The surface this binder covered ran from a pair of helices across two short strands and the loop between them. It belonged to an Rrf2 family transcriptional regulator from an Omnitrophica bacterium.

The target sequence was: MKLTLRTYYAVLALSAMIDESPAEERWHRIEEIATERGISESFLLQVFQDLKKTGLVNSKRGAQGGYALGRLPEKINLAEIIESVEGPILPCPVEDRGNGTAHPECWRALDRIWEDVRGQVHEVAEGHTLDEIAKRLKSDDPKMYYI

The starting minibinder, of 91 residues, was: SEKERIRRIVKKGMEVLLEYVEDEDTRDDVKYFLKILEKYPDDAEQVLAGMLFQFSDDYEEDKEVFEEIFKALKENPEKFIEKLIEFIKSQ

Here is the predicted structure of the unmutated complex.
Amino acid sequence: MKLTLRTYYAVLALSAMIDESPAEERWHRIEEIATERGISESFLLQVFQDLKKTGLVNSKRGAQGGYALGRLPEKINLAEIIESVEGPILPCPVEDRGNGTAHPECWRALDRIWEDVRGQVHEVAEGHTLDEIAKRLKSDDPKMYYI
Amino acid sequence: SEKERIRRIVKKGMEVLLEYVEDEDTRDDVKYFLKILEKYPDDAEQVLAGMLFQFSDDYEEDKEVFEEIFKALKENPEKFIEKLIEFIKSQ
């Protein structure tokens, strides 16, 4: 796994689509999100392809269309955002070496340690919801209220 | 350059779409993506993909059609335009 600006763009773009009322669903144009977050439309299109493939955003056609969150902000977590745009968090570096092939016990022990590390990182990321992240963005950057 | 060639083919395909599509929502979307393409001419494939994903209701159903469109984009511009029109009209 390599974290890139794609993750930052994904989080910023998703946070821009949070509606203030749960009963209200708004469709956001790419250019509006791009202007609000200072991200190029071309990069947002790349990010939104990945996010749509995994159900984090929906799209709607036409002049009244655009993009919206695919789930409530409190039901979207950082682990799935990262994995949508970057791929698996800390993937195993060794592919399947075949069943029944003798592996040294040290390889099996190392694989178990690696899965534990990967699992802990994944669990930490799962603990951060889009709702929580968006609230932190507002409170830590007062200028975001003026954009 | 290959990027310039791809840009010209994608632009031509979108312009031809405007000649064949009557639906106002679809036409508005195509005009919008043409505007993005002019703003980001080196990102033509990304802009095209963005448009296809906008029109697609179900990526898993359209996945193979997308692959055919991108293959044609690189190999046969007239086939690309034909496949692009066919997909957009089916939506």
């Amino acid at each position: 796994m390599k974290l890139t600006l794609r993750t930052y763009y994904a989080v910023l773009a998703l946070s821009a689509m949070i509606d203030e009322s749960p009963a209200e669903e708004r469709w956001h144009r790419i250019e509006e999100i791009a202007t609000e977050r200072g991200i190029s439309e071309s990069f947002l299109l790349q990010v939104f392809q990945d996010l749509k493939k995994t159900g984090l955003v929906n799209s709607k056609r036409g002049a009244q269309g655009g993009y919206a969150l695919g789930r409530l902000p409190e039901k979207i977590n950082l682990a799935e955002i990262i994995e949508s745009v970057e791929g698996p968090i800390l993937p195993c570096p060794v592919e399947d070496r075949g069943n029944g092939t003798a592996h040294p016990e040290c390889w099996r022990a190392l694989d178990r340690i690696w899965e534990d590390v990967r699992g802990q990182v994944h669990e930490v990321a799962e603990g951060h919801t889009l709702d929580e992240i968006a609230k932190r963005l507002k409170s830590d950057d007062p200028k975001m209220y003026y954009i | 350059s290959e990027k310039e060639r791809i840009r010209r083919i994608v632009k031509k395909g979108m312009e031809v779409l405007l000649e064949y599509v009557e639906d106002e929502d679809t036409r508005d979307d195509v005009k919008y993506f043409l505007k993005i393409l002019e703003k980001y001419p080196d990102d033509a494939e990304q802009v095209l993909a963005g448009m296809l994903f906008q029109f697609s209701d179900d990526y898993e159903e359209d996945k193979e059609v997308f692959e055919e469109i991108f293959k044609a984009l690189k190999e046969n511009p007239e086939k690309f335009i034909e496949k692009l029109i066919e997909f957009i009209k089916s939506q």

All structures and binding effects here were predicted by computation, and none was measured. Each mutant was built on the best design so far, the baseline, and compared with it.

Y32I+F55L was predicted to be tolerated, and the baseline stayed. Binder position 32, in helix 2, lost its hydrogen bond to the backbone of target E31. In helix 3, L55 kept a backbone hydrogen bond to target R61 but lacked the phenylalanine's packing. New hydrogen bonds elsewhere may have compensated.

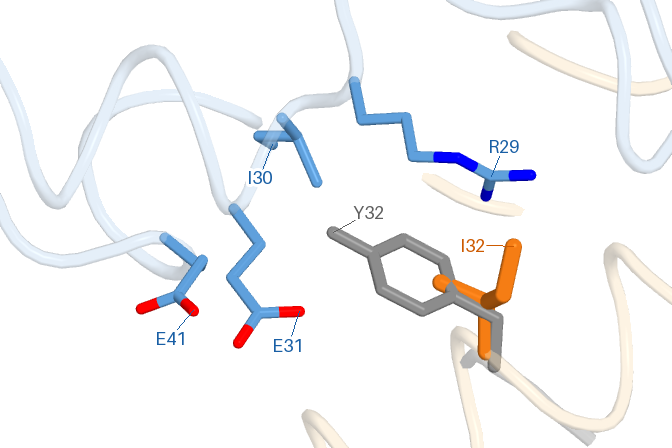
Y32I is shown with the old side chain gray, the new one orange, and target R29, I30, E31 and E41 blue. Dashes in these pictures mark polar contacts in a single prediction; some don't hold up in repeat predictions, and the text doesn't count them.

With D29V+D43E+F53L+Q91N, computed binding went down sharply. The original residues had spanned the site, touching target S42, Q49, K52, K53, R61 and G62. The mutant could not be placed reliably, so the cause remained open.

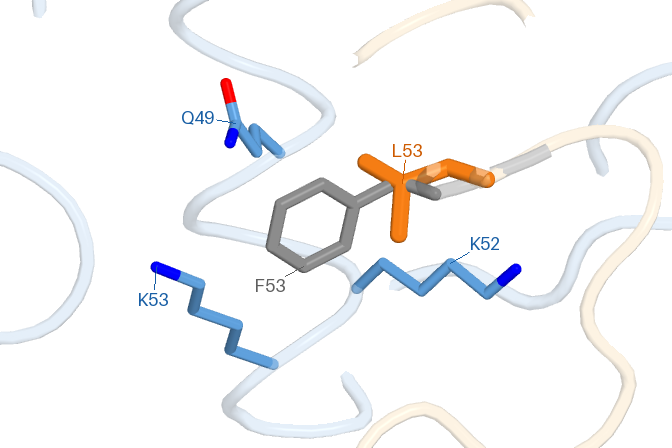
F53L is shown with target Q49, K52 and K53.

D29N+Y32F+Y40P+F53R was predicted to be very damaging, and its position on the target was also uncertain. Proline removed a loop tyrosine that had rested on target S40, E41 and S42, while arginine may have been repelled by target K52 and K53.

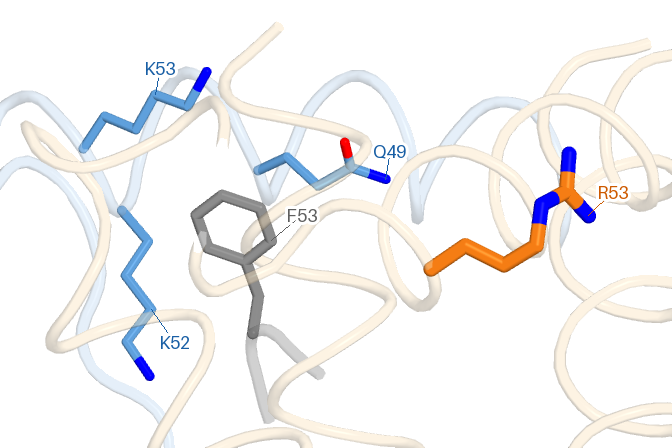
F53R, overlaid on the earlier design's pose, appears beside target Q49, K52 and K53.

Q54F+F55S was predicted to improve binding greatly and became the baseline. The glutamine in helix 3 had hydrogen-bonded to target Y67 and the K60 backbone. F54 instead lay against target S59, K60, R61, G66 and Y67, with a backbone hydrogen bond to S59, while S55 hardly reached R61. An aromatic ring plausibly suited this patch, where glycine leaves the backbone accessible, although the two mutations were not separated.

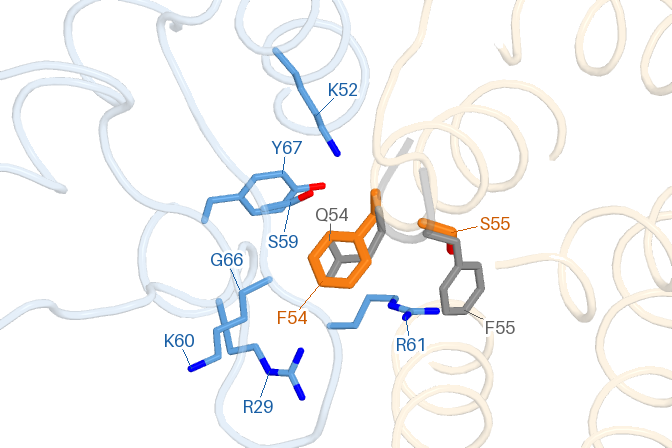
Q54F+F55S is shown with target residues including S59, K60, R61, G66 and Y67.

D28E+F54E was far inferior by the score. Binder position 28 only grazed target A63 either way. E54 retained the backbone bond to target S59 but none of the ring's packing, suggesting that a carboxylate covered this patch poorly despite the positive charges nearby.

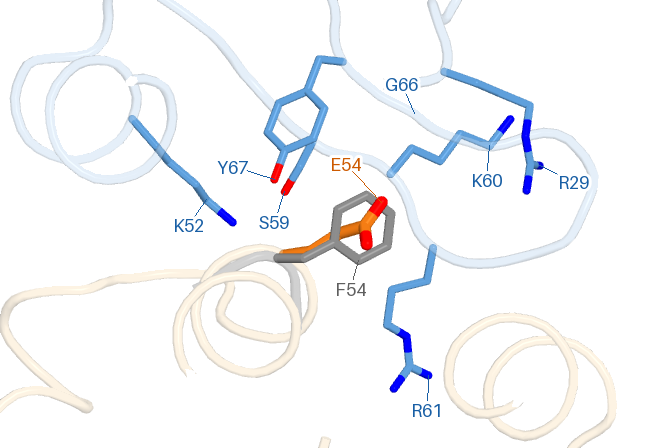
F54E appears among target residues including S59, R61 and Y67.

Computed binding went up with S55I+S56M, and both mutations were carried forward. Isoleucine restored packing against target R61, whose long side chain offers nonpolar surface. M56, in the following loop, kept serine's backbone bond to target K52, and binder Y32 gained contact with target E31. The added packing probably helped.

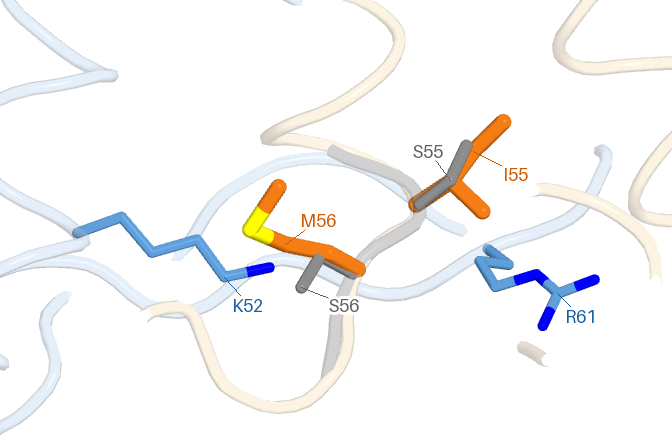
S55I+S56M is shown with target K52 and R61.

D29G+D43S was predicted to impair binding severely, and no dependable complex emerged. Binder D29 had engaged target R61 and the G62 backbone, and binder D43 had hydrogen-bonded to target S42. Glycine may also have loosened helix 2.

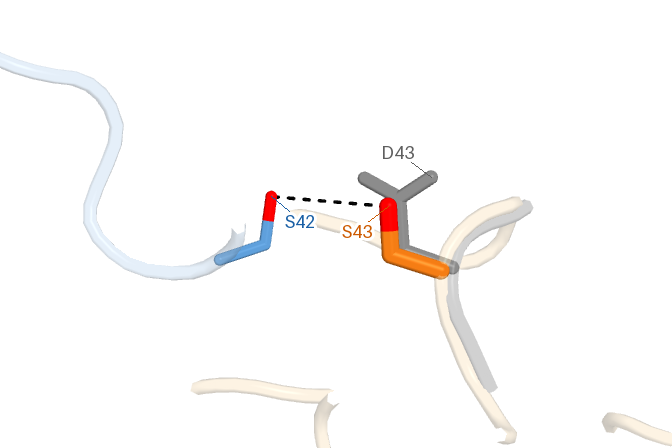
D43S appears beside target S42.

A49L+F54L sent computed binding far down. In helix 3, L49 reached target Q49 more fully than alanine had, but L54 lost the packing on target K60 and R61. Leucine may have been too small to replace the ring, though the extra bulk at 49 could also have hurt.

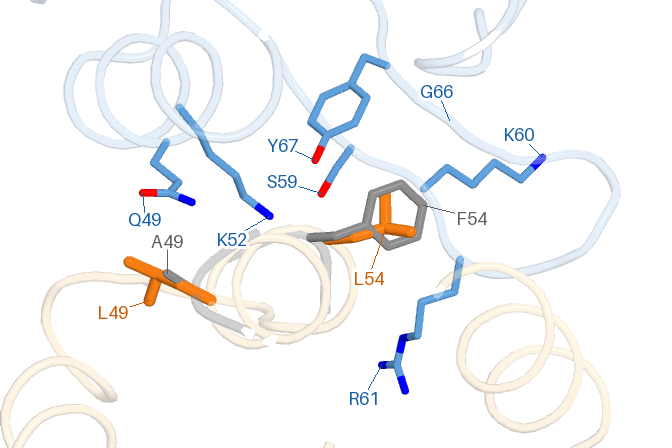
A49L+F54L is shown with target residues including Q49, K60, R61 and Y67.

M56L+N76D was predicted to be neutral and was not kept. L56 preserved the bond to target K52, as a backbone interaction readily allows, and binder loop position 76 had no lasting target contact in either form.

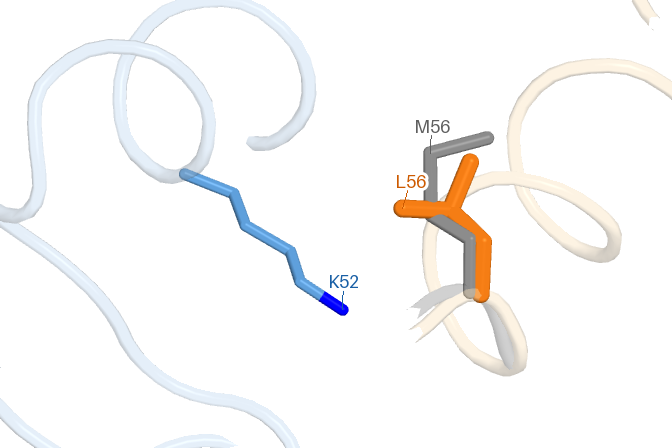
M56L appears beside target K52.

A49G+F53L+F54M+I55M was inferior by the score. In helix 3, G49 still only brushed target Q49, and M55 still met target R61. L53 traded its backbone bond to target K52 for packing, while M54, like leucine earlier, missed target K60 and R61. That recurring loss was a plausible cause.

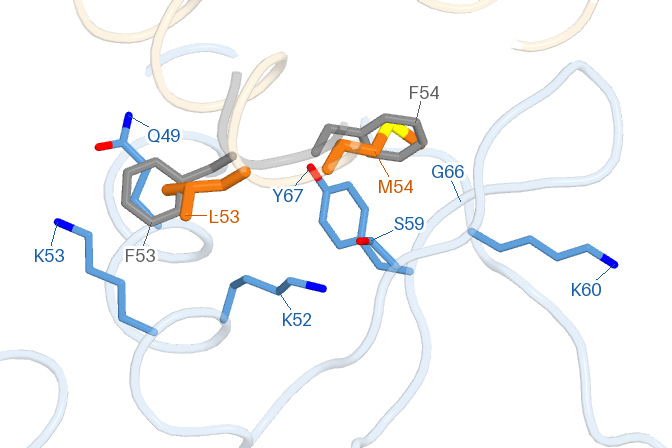
F53L+F54M is shown with target residues including K52, S59, K60 and Y67.

D29Q+Y59K was predicted to be strongly damaging. Q29 kept the contacts with target R61 and G62 but gave up a negative charge beside the arginine. In helix 4, K59 lost the tyrosine's packing on target K53, a residue of like charge. Either change could have explained the drop.

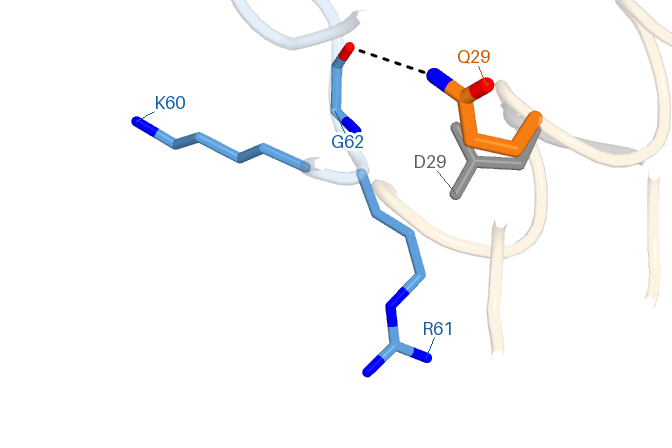
D29Q appears with target K60, R61 and G62.

Computed binding held about level with Q46E+I55L, so the baseline stood. Binder E46 still rested on target Q46, and L55 packed against target R61 while adding a backbone bond to it. Both positions appeared to accept side chains of similar size.

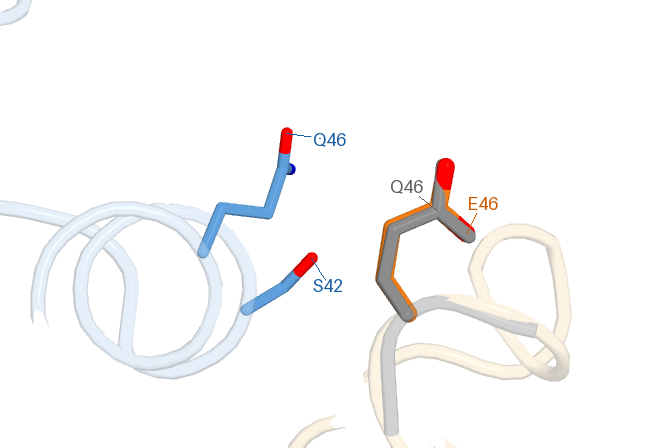
Binder Q46E is shown with target S42 and Q46.

F53H+I55M was predicted to be tolerated, without displacing the baseline. Histidine reproduced the phenylalanine's contacts with target Q49, K52 and K53, and methionine stayed against target R61. A more polar ring seemed acceptable at binder position 53.

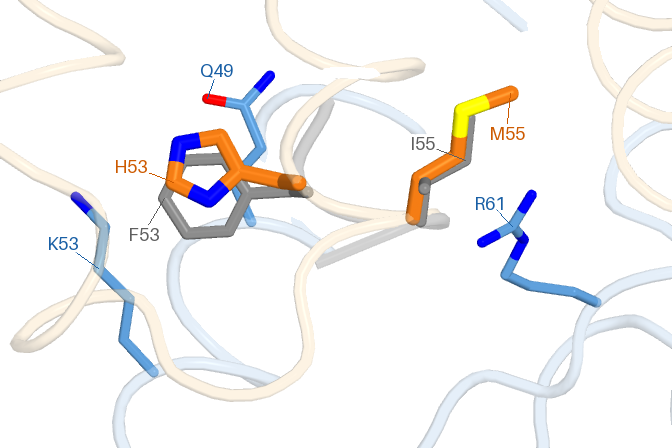
F53H+I55M appears with target Q49, K53 and R61.

D29Q+D43S+F53D+F54W was much inferior by the score, with no trustworthy placement. It removed the aspartates facing target R61 and S42 and the ring over target Q49, and enlarged the ring beside target Y67. Tryptophan's own effect could not be judged.

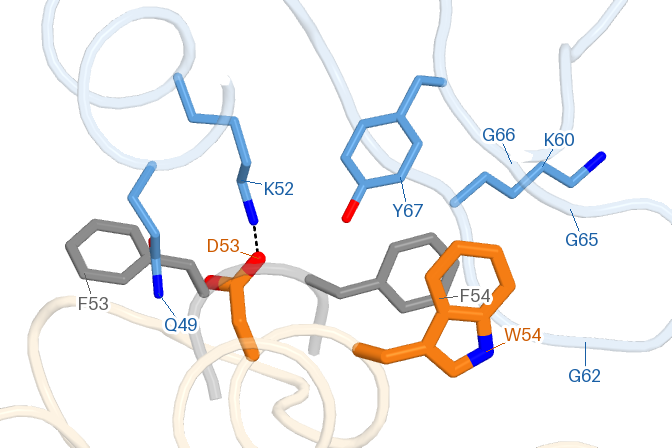
F53D+F54W is shown with target residues including Q49, K52, K60 and Y67.

Q46W+G50E was predicted to impair binding greatly, and the arrangement of the complex was unresolved. Binder Q46 had touched target Q46, and G50 had just skimmed target L45 and Y67. Larger side chains may have kept helix 3 from settling there.

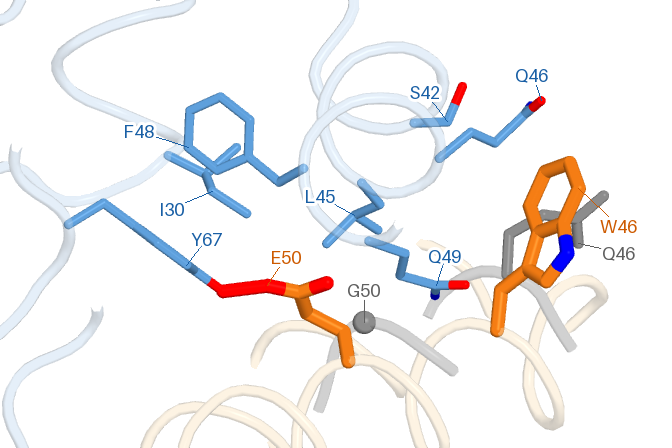
Binder Q46W+G50E appears among target residues including L45, Q46, Q49 and Y67.

T26S+F33Y+A49G+F53Y was predicted to be advantageous and became the baseline. S26 kept a hydrogen bond to target R61, Y33 stayed on target L45, and G49 scarcely met target Q49. Y53 retained target Q49 and K52 but left K53. Elsewhere, binder D28 gained contacts with target G62 and A63, while binder Y32 and Y40 lost some of theirs. These mixed shifts did not clearly explain the gain.

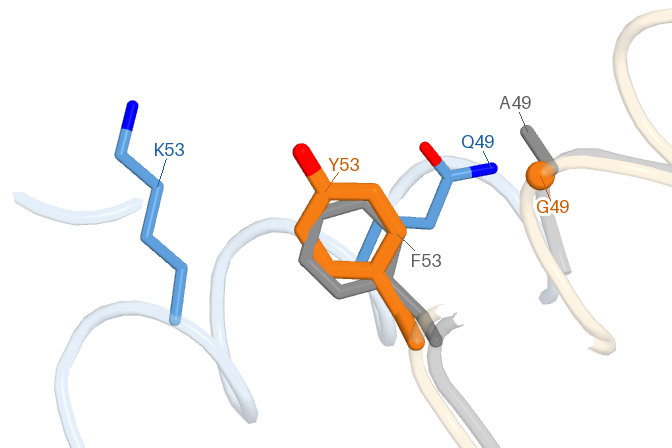
A49G+F53Y is shown with target Q49 and K53.

With Y32F+M56R, computed binding went down steeply. Lacking its hydroxyl, the binder's ring at 32 moved from target R29 to E31, and binder D25 and D28 lost contacts with the target's R61 loop. R56 kept the backbone bond to target K52 but lost methionine's packing and brought a like charge near it. Either mutation might have been responsible.

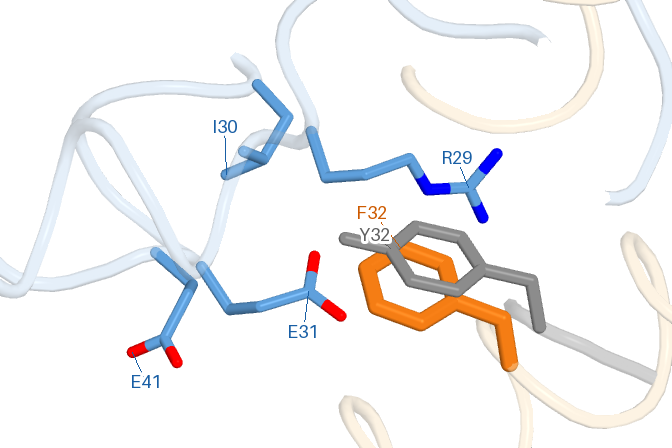
Y32F appears with target R29, I30, E31 and E41.

The best design overall carried T26S+F33Y+A49G+F53Y+Q54F+F55I+S56M. Its interface was confidently modelled, and it was far superior to the start by the score.

Its sequence was: SEKERIRRIVKKGMEVLLEYVEDEDSRDDVKYYLKILEKYPDDAEQVLGGMLYFIMDDYEEDKEVFEEIFKALKENPEKFIEKLIEFIKSQ

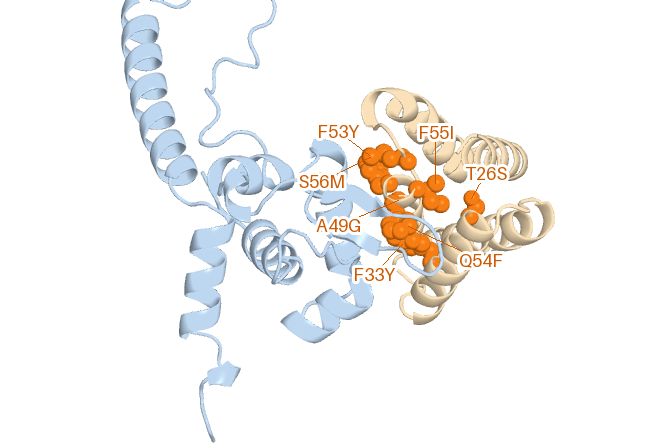
The final complex is shown with the target pale blue, the binder pale orange, and side chains that differ from the start as orange spheres.

Taken together, the predictions favored phenylalanine at binder position 54, spread over target S59, K60, R61, G66 and Y67, although that position never changed alone. Beside it they favored a ring at 53 against target Q49, a nonpolar side chain at 55 against target R61, and methionine or leucine at 56 by target K52. The best design also had binder D29 paired with target R61, Y32 on target R29, Y33 and I36 on target L45, K39, Y40 and D43 around target E41 and S42, and Y59 on target K53.

The changes to avoid, all seen only in combinations, were a charged or aliphatic residue at binder position 54, loss of the aspartates at 29 and 43, added bulk at 46, 49 and 50, and positive charge at 53, 56 or 59, facing the target's lysines.